# Editing a minibinder against a bacterial DUF192 domain-containing protein

The target, a bacterial DUF192 domain-containing protein: MSKQYLNFVQKLFKYFIFLLFVSNLHASKVIDIKEYLSDIEIVSKYEDRKKGLMNRRSIPNDYGMLFIWPYERKQCMWMKNTYVPLSVAYIDIRGKIIEIYDMVPFSKDSVCSTKAAKYALEVNSGWFEEKDINIGDSIEVKKLFSND

The starting minibinder, 72 residues long: DIPLEKIDDDEELLKALEIHLKQVIAKGTDKQAAKARELLHKVKAYRGGSPMELLLLIDNAVSHIFDYREQQ

Computed backbone of the complex, before any changes:
């Protein structure tokens, strides 16, 4: 069997495996976050954002806190006085999830976005993975301020 | 003139915050001016510290300036 034929077959197999790998990548989607969280607490004032989820002993798995800044910049969170293990999604002004982090209870270390964020969504740790919500997905933020 | 939210350098941002807080003191309501004076004092007194303390100060000051602008 010629080496040229074997090399050709191996290249086809590598492209086939690559295509299978690429087809398993998460396609970006637009999310109606109300379908996943029945209770969303919105915090837009500085003092409410600073407090966050401090001193809460637990949150339901269908609860999230949406942080809204009046400006878009690199944003930071910490877990000072925070018992609940949390994940945070940093979200830009378009509603796109740009970064997701897990945060360690009681840590005073900052967990910062590397890109400008307008919003942050805090949920129970691991929730984004559980719901198959990923970086690149978009949240319909306008629906959170509307009754319709 | 670079908008406050676009200033990346911390030293440049703190200088810009002083200018904008002085405007709130001069032209705001008594409540707005009182908070702006408190913030201006903290901005002027800042000599380094934890990164998170600086970010909280910036967030407080920028938020107050934006709230003032929206009420004009």
């Amino acid at each position: 069997m010629s080496k040229q034929y074997l090399n050709f077959v191996q290249k086809l197999f590598k492209y086939f495996i690559f295509l299978l790998f690429v087809s398993n990548l998460h396609a970006s989607k637009v999310i109606d976050i109300k379908e996943y969280l029945s209770d969303i607490e919105i915090v837009s004032k500085y003092e409410d954002r600073k407090k966050g989820l401090m001193n809460r002993r637990s949150i339901p798995n269908d609860y999230g806190m949406l942080f809204i800044w009046p400006y878009e910049r690199k944003q930071c969170m910490w877990m000072k006085n925070t018992y609940v293990p949390l994940s945070v999604a940093y979200i830009d002004i378009r509603g796109k999830i740009i970064e997701i982090y897990d945060m360690v209870p009681f840590s005073k270390d900052s967990v910062c976005s590397t890109k400008a964020a307008k919003y942050a969504l805090e949920v129970n740790s691991g929730w984004f993975e559980e719901k198959d919500i990923n970086i690149g997905d978009s949240i319909e933020v306008k629906k959170l301020f509307s009754n319709d | 003139d670079i908008p406050l939210e676009k200033i990346d350098d911390d030293e440049e941002l703190l200088k810009a915050l002083e200018i904008h807080l002085k405007q709130v003191i001069a032209k705001g309501t008594d409540k707005q001016a009182a908070k702006a004076r408190e913030l201006l004092h903290k901005v002027k007194a800042y000599r380094g510290g934890s990164p998170m303390e600086l970010l909280l100060l910036i967030d407080n000051a920028v938020s107050h300036i934006f709230d003032y602008r929206e009420q004009q």

The site combined a helical patch of the target, carrying Tyr46 and Arg49, with a loop stretch from Trp69 to Trp78. It offered aromatic rings, positive charges and backbone groups. The binder met it mainly through helix 3, with a small contribution from a loop near its N-terminus. All structures and effects described here were computed, by predicting each complex and assessing its interface, and none was measured.

Each step made one edit to the reference, the best design up to that point.

## Step 1: Asp59→Leu

In helix 3 of the binder, Asp59 lay against target Tyr46, formed a salt bridge with Arg49 and hydrogen-bonded to Tyr71. With leucine there, predicted binding was greatly reduced. The variant could not be placed reliably on the target, probably because a hydrocarbon side chain can supply neither charge nor hydrogen bonds. Aspartate stayed.

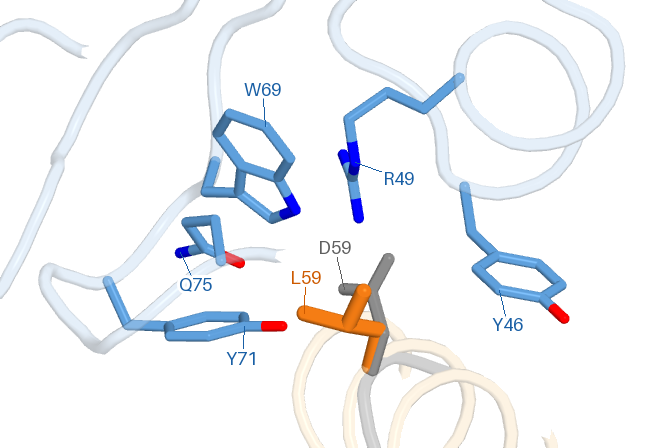
Asp59→Leu laid onto the reference pose, with the old side chain gray, the new one orange, and target Tyr46, Arg49, Trp69, Tyr71 and Gln75 blue. Here and below, any dashes link polar atoms that lie close in one sampled model; a bond that most other predictions lack is treated as absent in the text.

## Step 2: Val62→Ile

One helical turn along, binder Val62 rested on target Tyr71. Computed binding went up with isoleucine, and this design became the reference. Ile62 kept the contact, and binder Glu5 now also touched Tyr71. The extra methylene group may have fitted the aromatic ring more snugly.

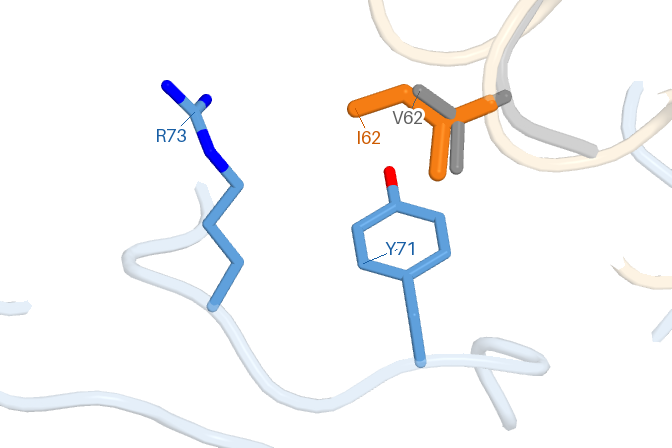
Val62→Ile beside target Tyr71 and Arg73.

## Step 3: Glu5→Leu

Glu5, in the binder's N-terminal loop, lay against target Tyr71 and Arg73. Leucine left predicted binding essentially unchanged and was not kept. It touched Tyr71 but no longer Arg73, suggesting that neither the negative charge nor that arginine contact contributed much.

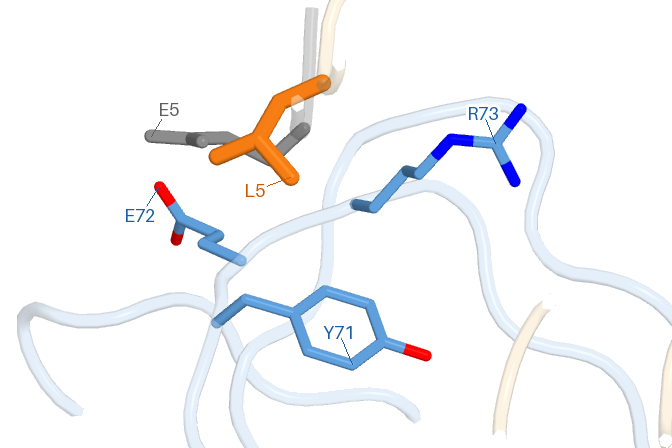
Glu5→Leu with target Tyr71, Glu72 and Arg73.

## Step 4: Ile62→Ala

Binder Ile62, which leaned on target Tyr71, was trimmed to alanine. The variant ranked lower, so isoleucine remained. Alanine still reached Tyr71, but its lone methyl group presumably covered less of the ring. A contact can survive an edit and still lose value.

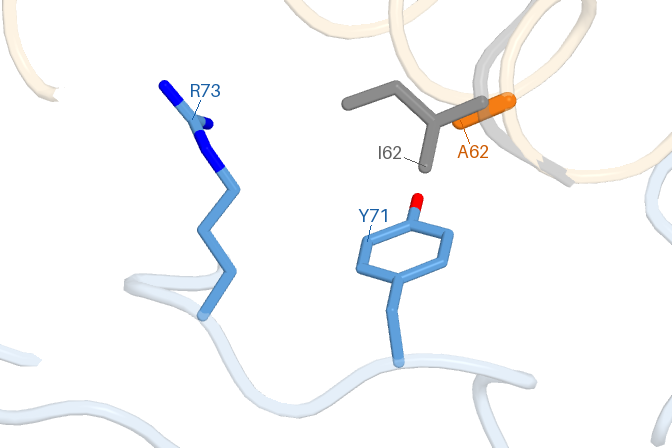
Ile62→Ala beside target Tyr71 and Arg73.

## Step 5: Ile62→Arg

The same isoleucine on target Tyr71 was exchanged for long, positively charged arginine. This edit was predicted to diminish binding sharply and was dropped. Arg62 still touched Tyr71 but sat close to the like charge of target Arg73. Binder Asp10 gained a salt bridge to Arg73, while binder Ile7 lost its backbone hydrogen bond there, and binder Glu5 and Phe66 came away from Tyr71. Charge repulsion likely unsettled this part of the interface.

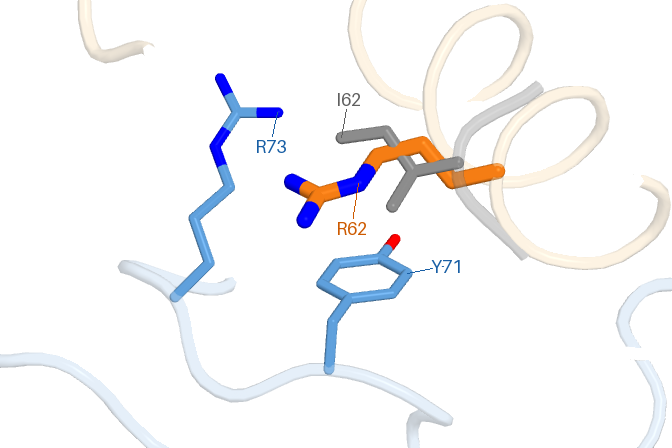
Ile62→Arg beside target Tyr71 and Arg73.

## Step 6: Ser63→Asn

Ser63, in the binder's helix 3, hydrogen-bonded to target Arg49. With asparagine, computed binding went down steeply, and serine was retained. Asn63 lay against target Tyr46 and made no bond to Arg49. Losing that polar link was the probable cost, one the new packing apparently could not repay.

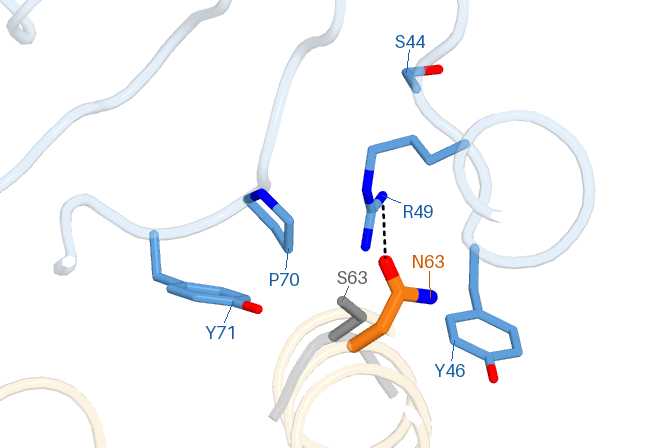
Ser63→Asn among target Ser44, Tyr46, Arg49, Pro70 and Tyr71.

## Step 7: Leu13→Ile

Leu13, in the binder's helix 1, only grazed target Arg73. Its isomer isoleucine ranked about level, leaving the reference as it was. Ile13 was just as marginal, although binder Ile62 picked up a contact with Arg73. So conservative an edit at the rim probably had little to act on.

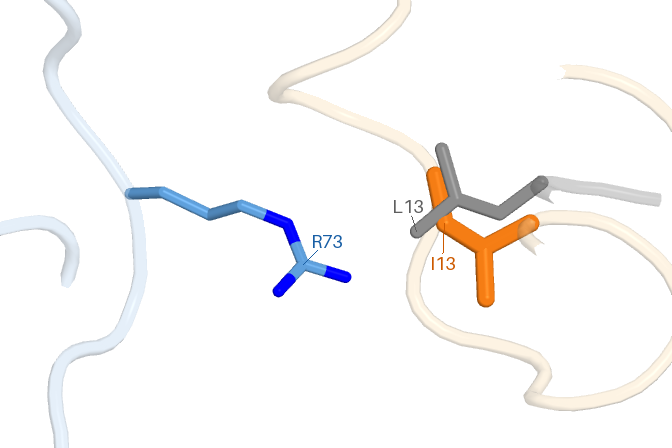
Leu13→Ile near target Arg73.

## Step 8: Leu55→Asn

Leu55, in the binder's helix 3, sat against target Cys76. Predicted binding improved with asparagine, and the new reference carried Val62→Ile + Leu55→Asn.

Asn55 hydrogen-bonded to target Gln75 and to the backbone of Lys74 and Cys76, while nestling against Gln75 and Cys76. Nearby, binder Pro51 met target Ser110, binder Met52 made a backbone hydrogen bond to that serine, and binder Glu53 reached target Trp78. Binder Leu56 lost its backbone hydrogen bond to target Tyr46. An amide can both donate and accept hydrogen bonds, so it likely satisfied polar groups on the target loop that leucine could only cover.

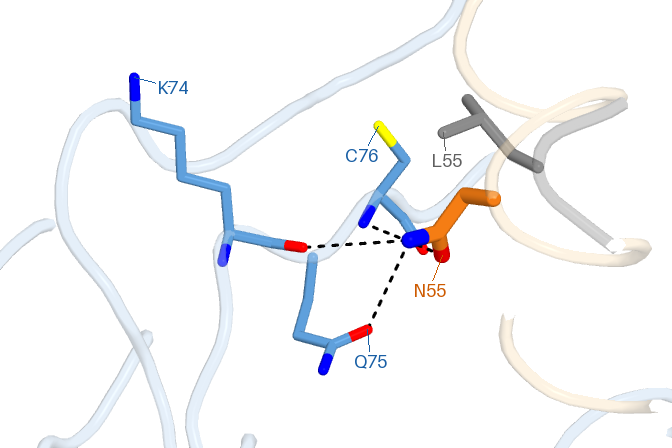
Leu55→Asn against target Lys74, Gln75 and Cys76.

## Step 9: Tyr46→Phe

The binder's own Tyr46, a loop residue distinct from target Tyr46, had no lasting contact with the target. Predicted binding held steady with phenylalanine, and the edit was set aside. Phe46 made no stable contact either, so the missing hydroxyl presumably played no part at the interface.

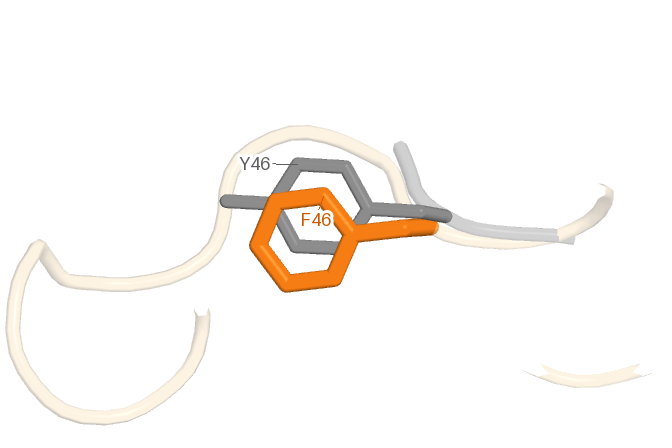
Binder Tyr46→Phe, with no target residue close enough to be drawn.

## Step 10: Phe66→Leu

Phe66, toward the end of the binder's helix 3, rested on target Pro70. The leucine variant ranked alongside the reference and was not adopted. Leu66 touched target Pro70 and Tyr71, which suggests that a nonpolar side chain sufficed here without an aromatic ring.

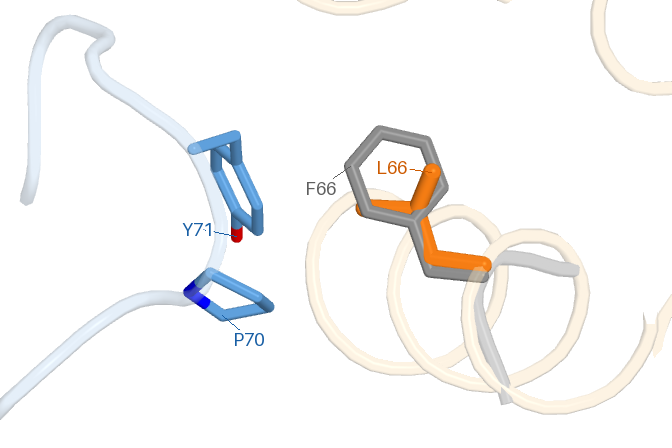
Phe66→Leu beside target Pro70 and Tyr71.

## Step 11: Asp59→Gly

By now binder Asp59 lay against target Tyr46 and Tyr71, hydrogen-bonded to Trp69 and Tyr71, and paired with Arg49. Glycine ranked far lower and was discarded. No dependable binding pose emerged. Deleting the side chain probably dismantled this network, and glycine's flexibility may also have loosened the helix.

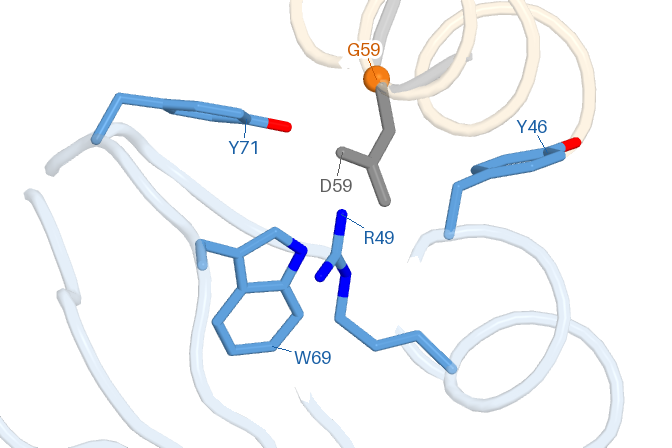
Asp59→Gly laid onto the reference pose, with target Tyr46, Arg49, Trp69 and Tyr71.

## Step 12: Asn55→Tyr

Binder Asn55, hydrogen-bonded along target Lys74, Gln75 and Cys76, was replaced by tyrosine. Computed binding hardly moved, and asparagine stayed. Tyr55 hydrogen-bonded to target Trp69 and Gln75 and still lay on Gln75 and Cys76. Binder Leu56 regained its backbone bond to target Tyr46 and touched Trp78, while the contacts gained by binder residues 51 to 53 in step 8 disappeared. One set of interactions seems to have paid for the other.

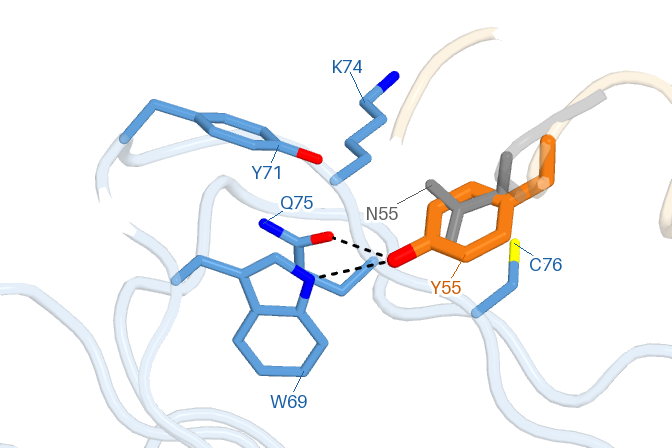
Asn55→Tyr with target Trp69, Tyr71, Lys74, Gln75 and Cys76.

## Step 13: Asp59→Asn

Binder Asp59, paired with target Arg49 amid Tyr46, Trp69 and Tyr71, became asparagine, which is similar in shape but neutral. Predicted binding fell a long way, and the reference stood. As with leucine and glycine, the binder's placement was uncertain. Since asparagine preserves size and some hydrogen bonding, the charged carboxylate itself appears to have been what mattered.

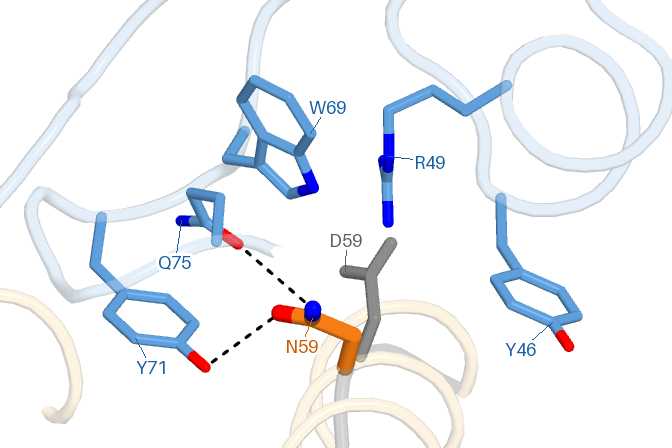
Asp59→Asn with target Tyr46, Arg49, Trp69, Tyr71 and Gln75.

## Step 14: Asn55→His

Histidine took the place of binder Asn55, which bonded to target Gln75 and the backbone on either side. The two designs ranked about equally, so asparagine was kept. His55 touched target Trp69, Gln75 and Cys76 and hydrogen-bonded to the Cys76 backbone, while binder Glu53 left target Trp78. Asparagine, tyrosine and histidine all hydrogen-bonded to this loop, so that ability likely counted for more than shape.

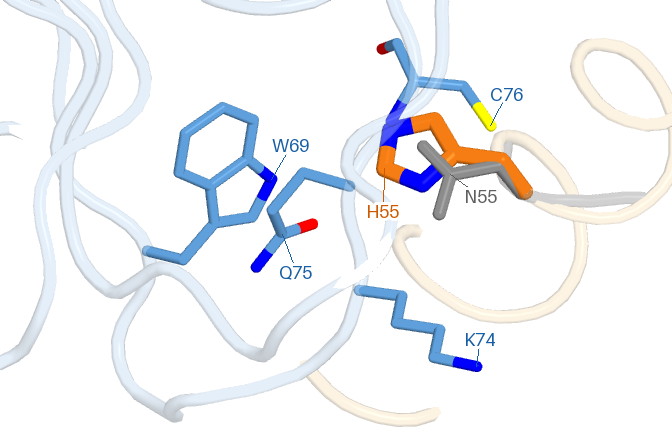
Asn55→His with target Trp69, Lys74, Gln75 and Cys76.

## Step 15: Ser63→Asp

Binder Ser63, the hydrogen-bond partner of target Arg49, was changed to aspartate. Predicted binding was roughly unchanged, and the edit was not carried forward.

Asp63 formed a salt bridge with target Arg49, lay against Lys45 and Tyr46, and hydrogen-bonded to the Tyr46 backbone. Binder Asp67 paired with target Lys45, and binder Ile62 reached target Pro70. Binder Asn55 gained a hydrogen bond to target Arg73 but lost those to Gln75 and the Cys76 backbone, and binder Ile7 lost its bond to Arg73. Gains and losses plausibly cancelled. Unlike asparagine, aspartate kept a link to Arg49, which may explain why it was tolerated.

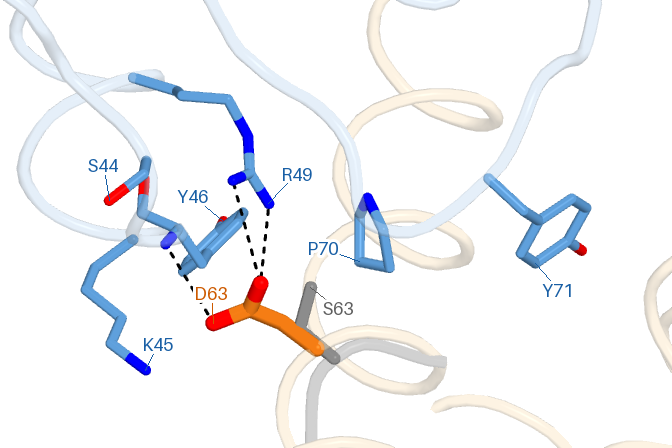
Ser63→Asp among target Ser44, Lys45, Tyr46, Arg49, Pro70 and Tyr71.

## Step 16: Ile7→Tyr

Ile7, in the binder's N-terminal loop, made a backbone hydrogen bond to target Arg73. Tyrosine had no clear effect on computed binding and was not taken up. The same bond persisted, as might be expected of an interaction that does not use the binder's side chain.

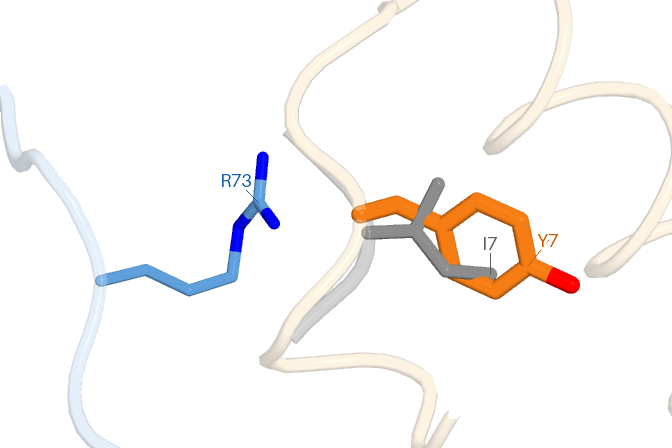
Ile7→Tyr near target Arg73.

## The final design: Val62→Ile + Leu55→Asn

The best design carried the edits from steps 2 and 8. It ranked far higher than the start, and its interface was predicted with confidence.

Final sequence: DIPLEKIDDDEELLKALEIHLKQVIAKGTDKQAAKARELLHKVKAYRGGSPMELNLLIDNAISHIFDYREQQ

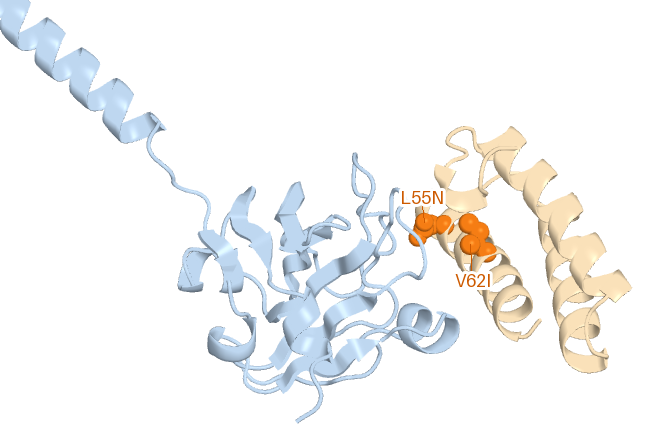
The whole final complex, with the target pale blue, the binder pale orange, and the changed side chains, Asn55 and Ile62, as orange spheres.

## What this target wants from a binder

The predictions favored an interface carried by binder positions 55, 59, 62 and 63 on helix 3. Position 59 called for aspartate, facing target Arg49 and the surrounding aromatic residues. Position 63 did best with a side chain that also engaged Arg49, either serine or aspartate. At position 62, nonpolar isoleucine on target Tyr71 outranked the smaller valine and alanine. Position 55 favored hydrogen bonding to the target loop around Gln75 and Cys76, with asparagine, tyrosine and histidine about equal.

Binder positions 5, 7, 13, 46 and 66 each tolerated the one edit tried, without a predicted gain. The predictions argued against removing the carboxylate at 59, breaking the link from 63 to target Arg49, shrinking the side chain at 62, or placing a positive charge there beside target Arg73.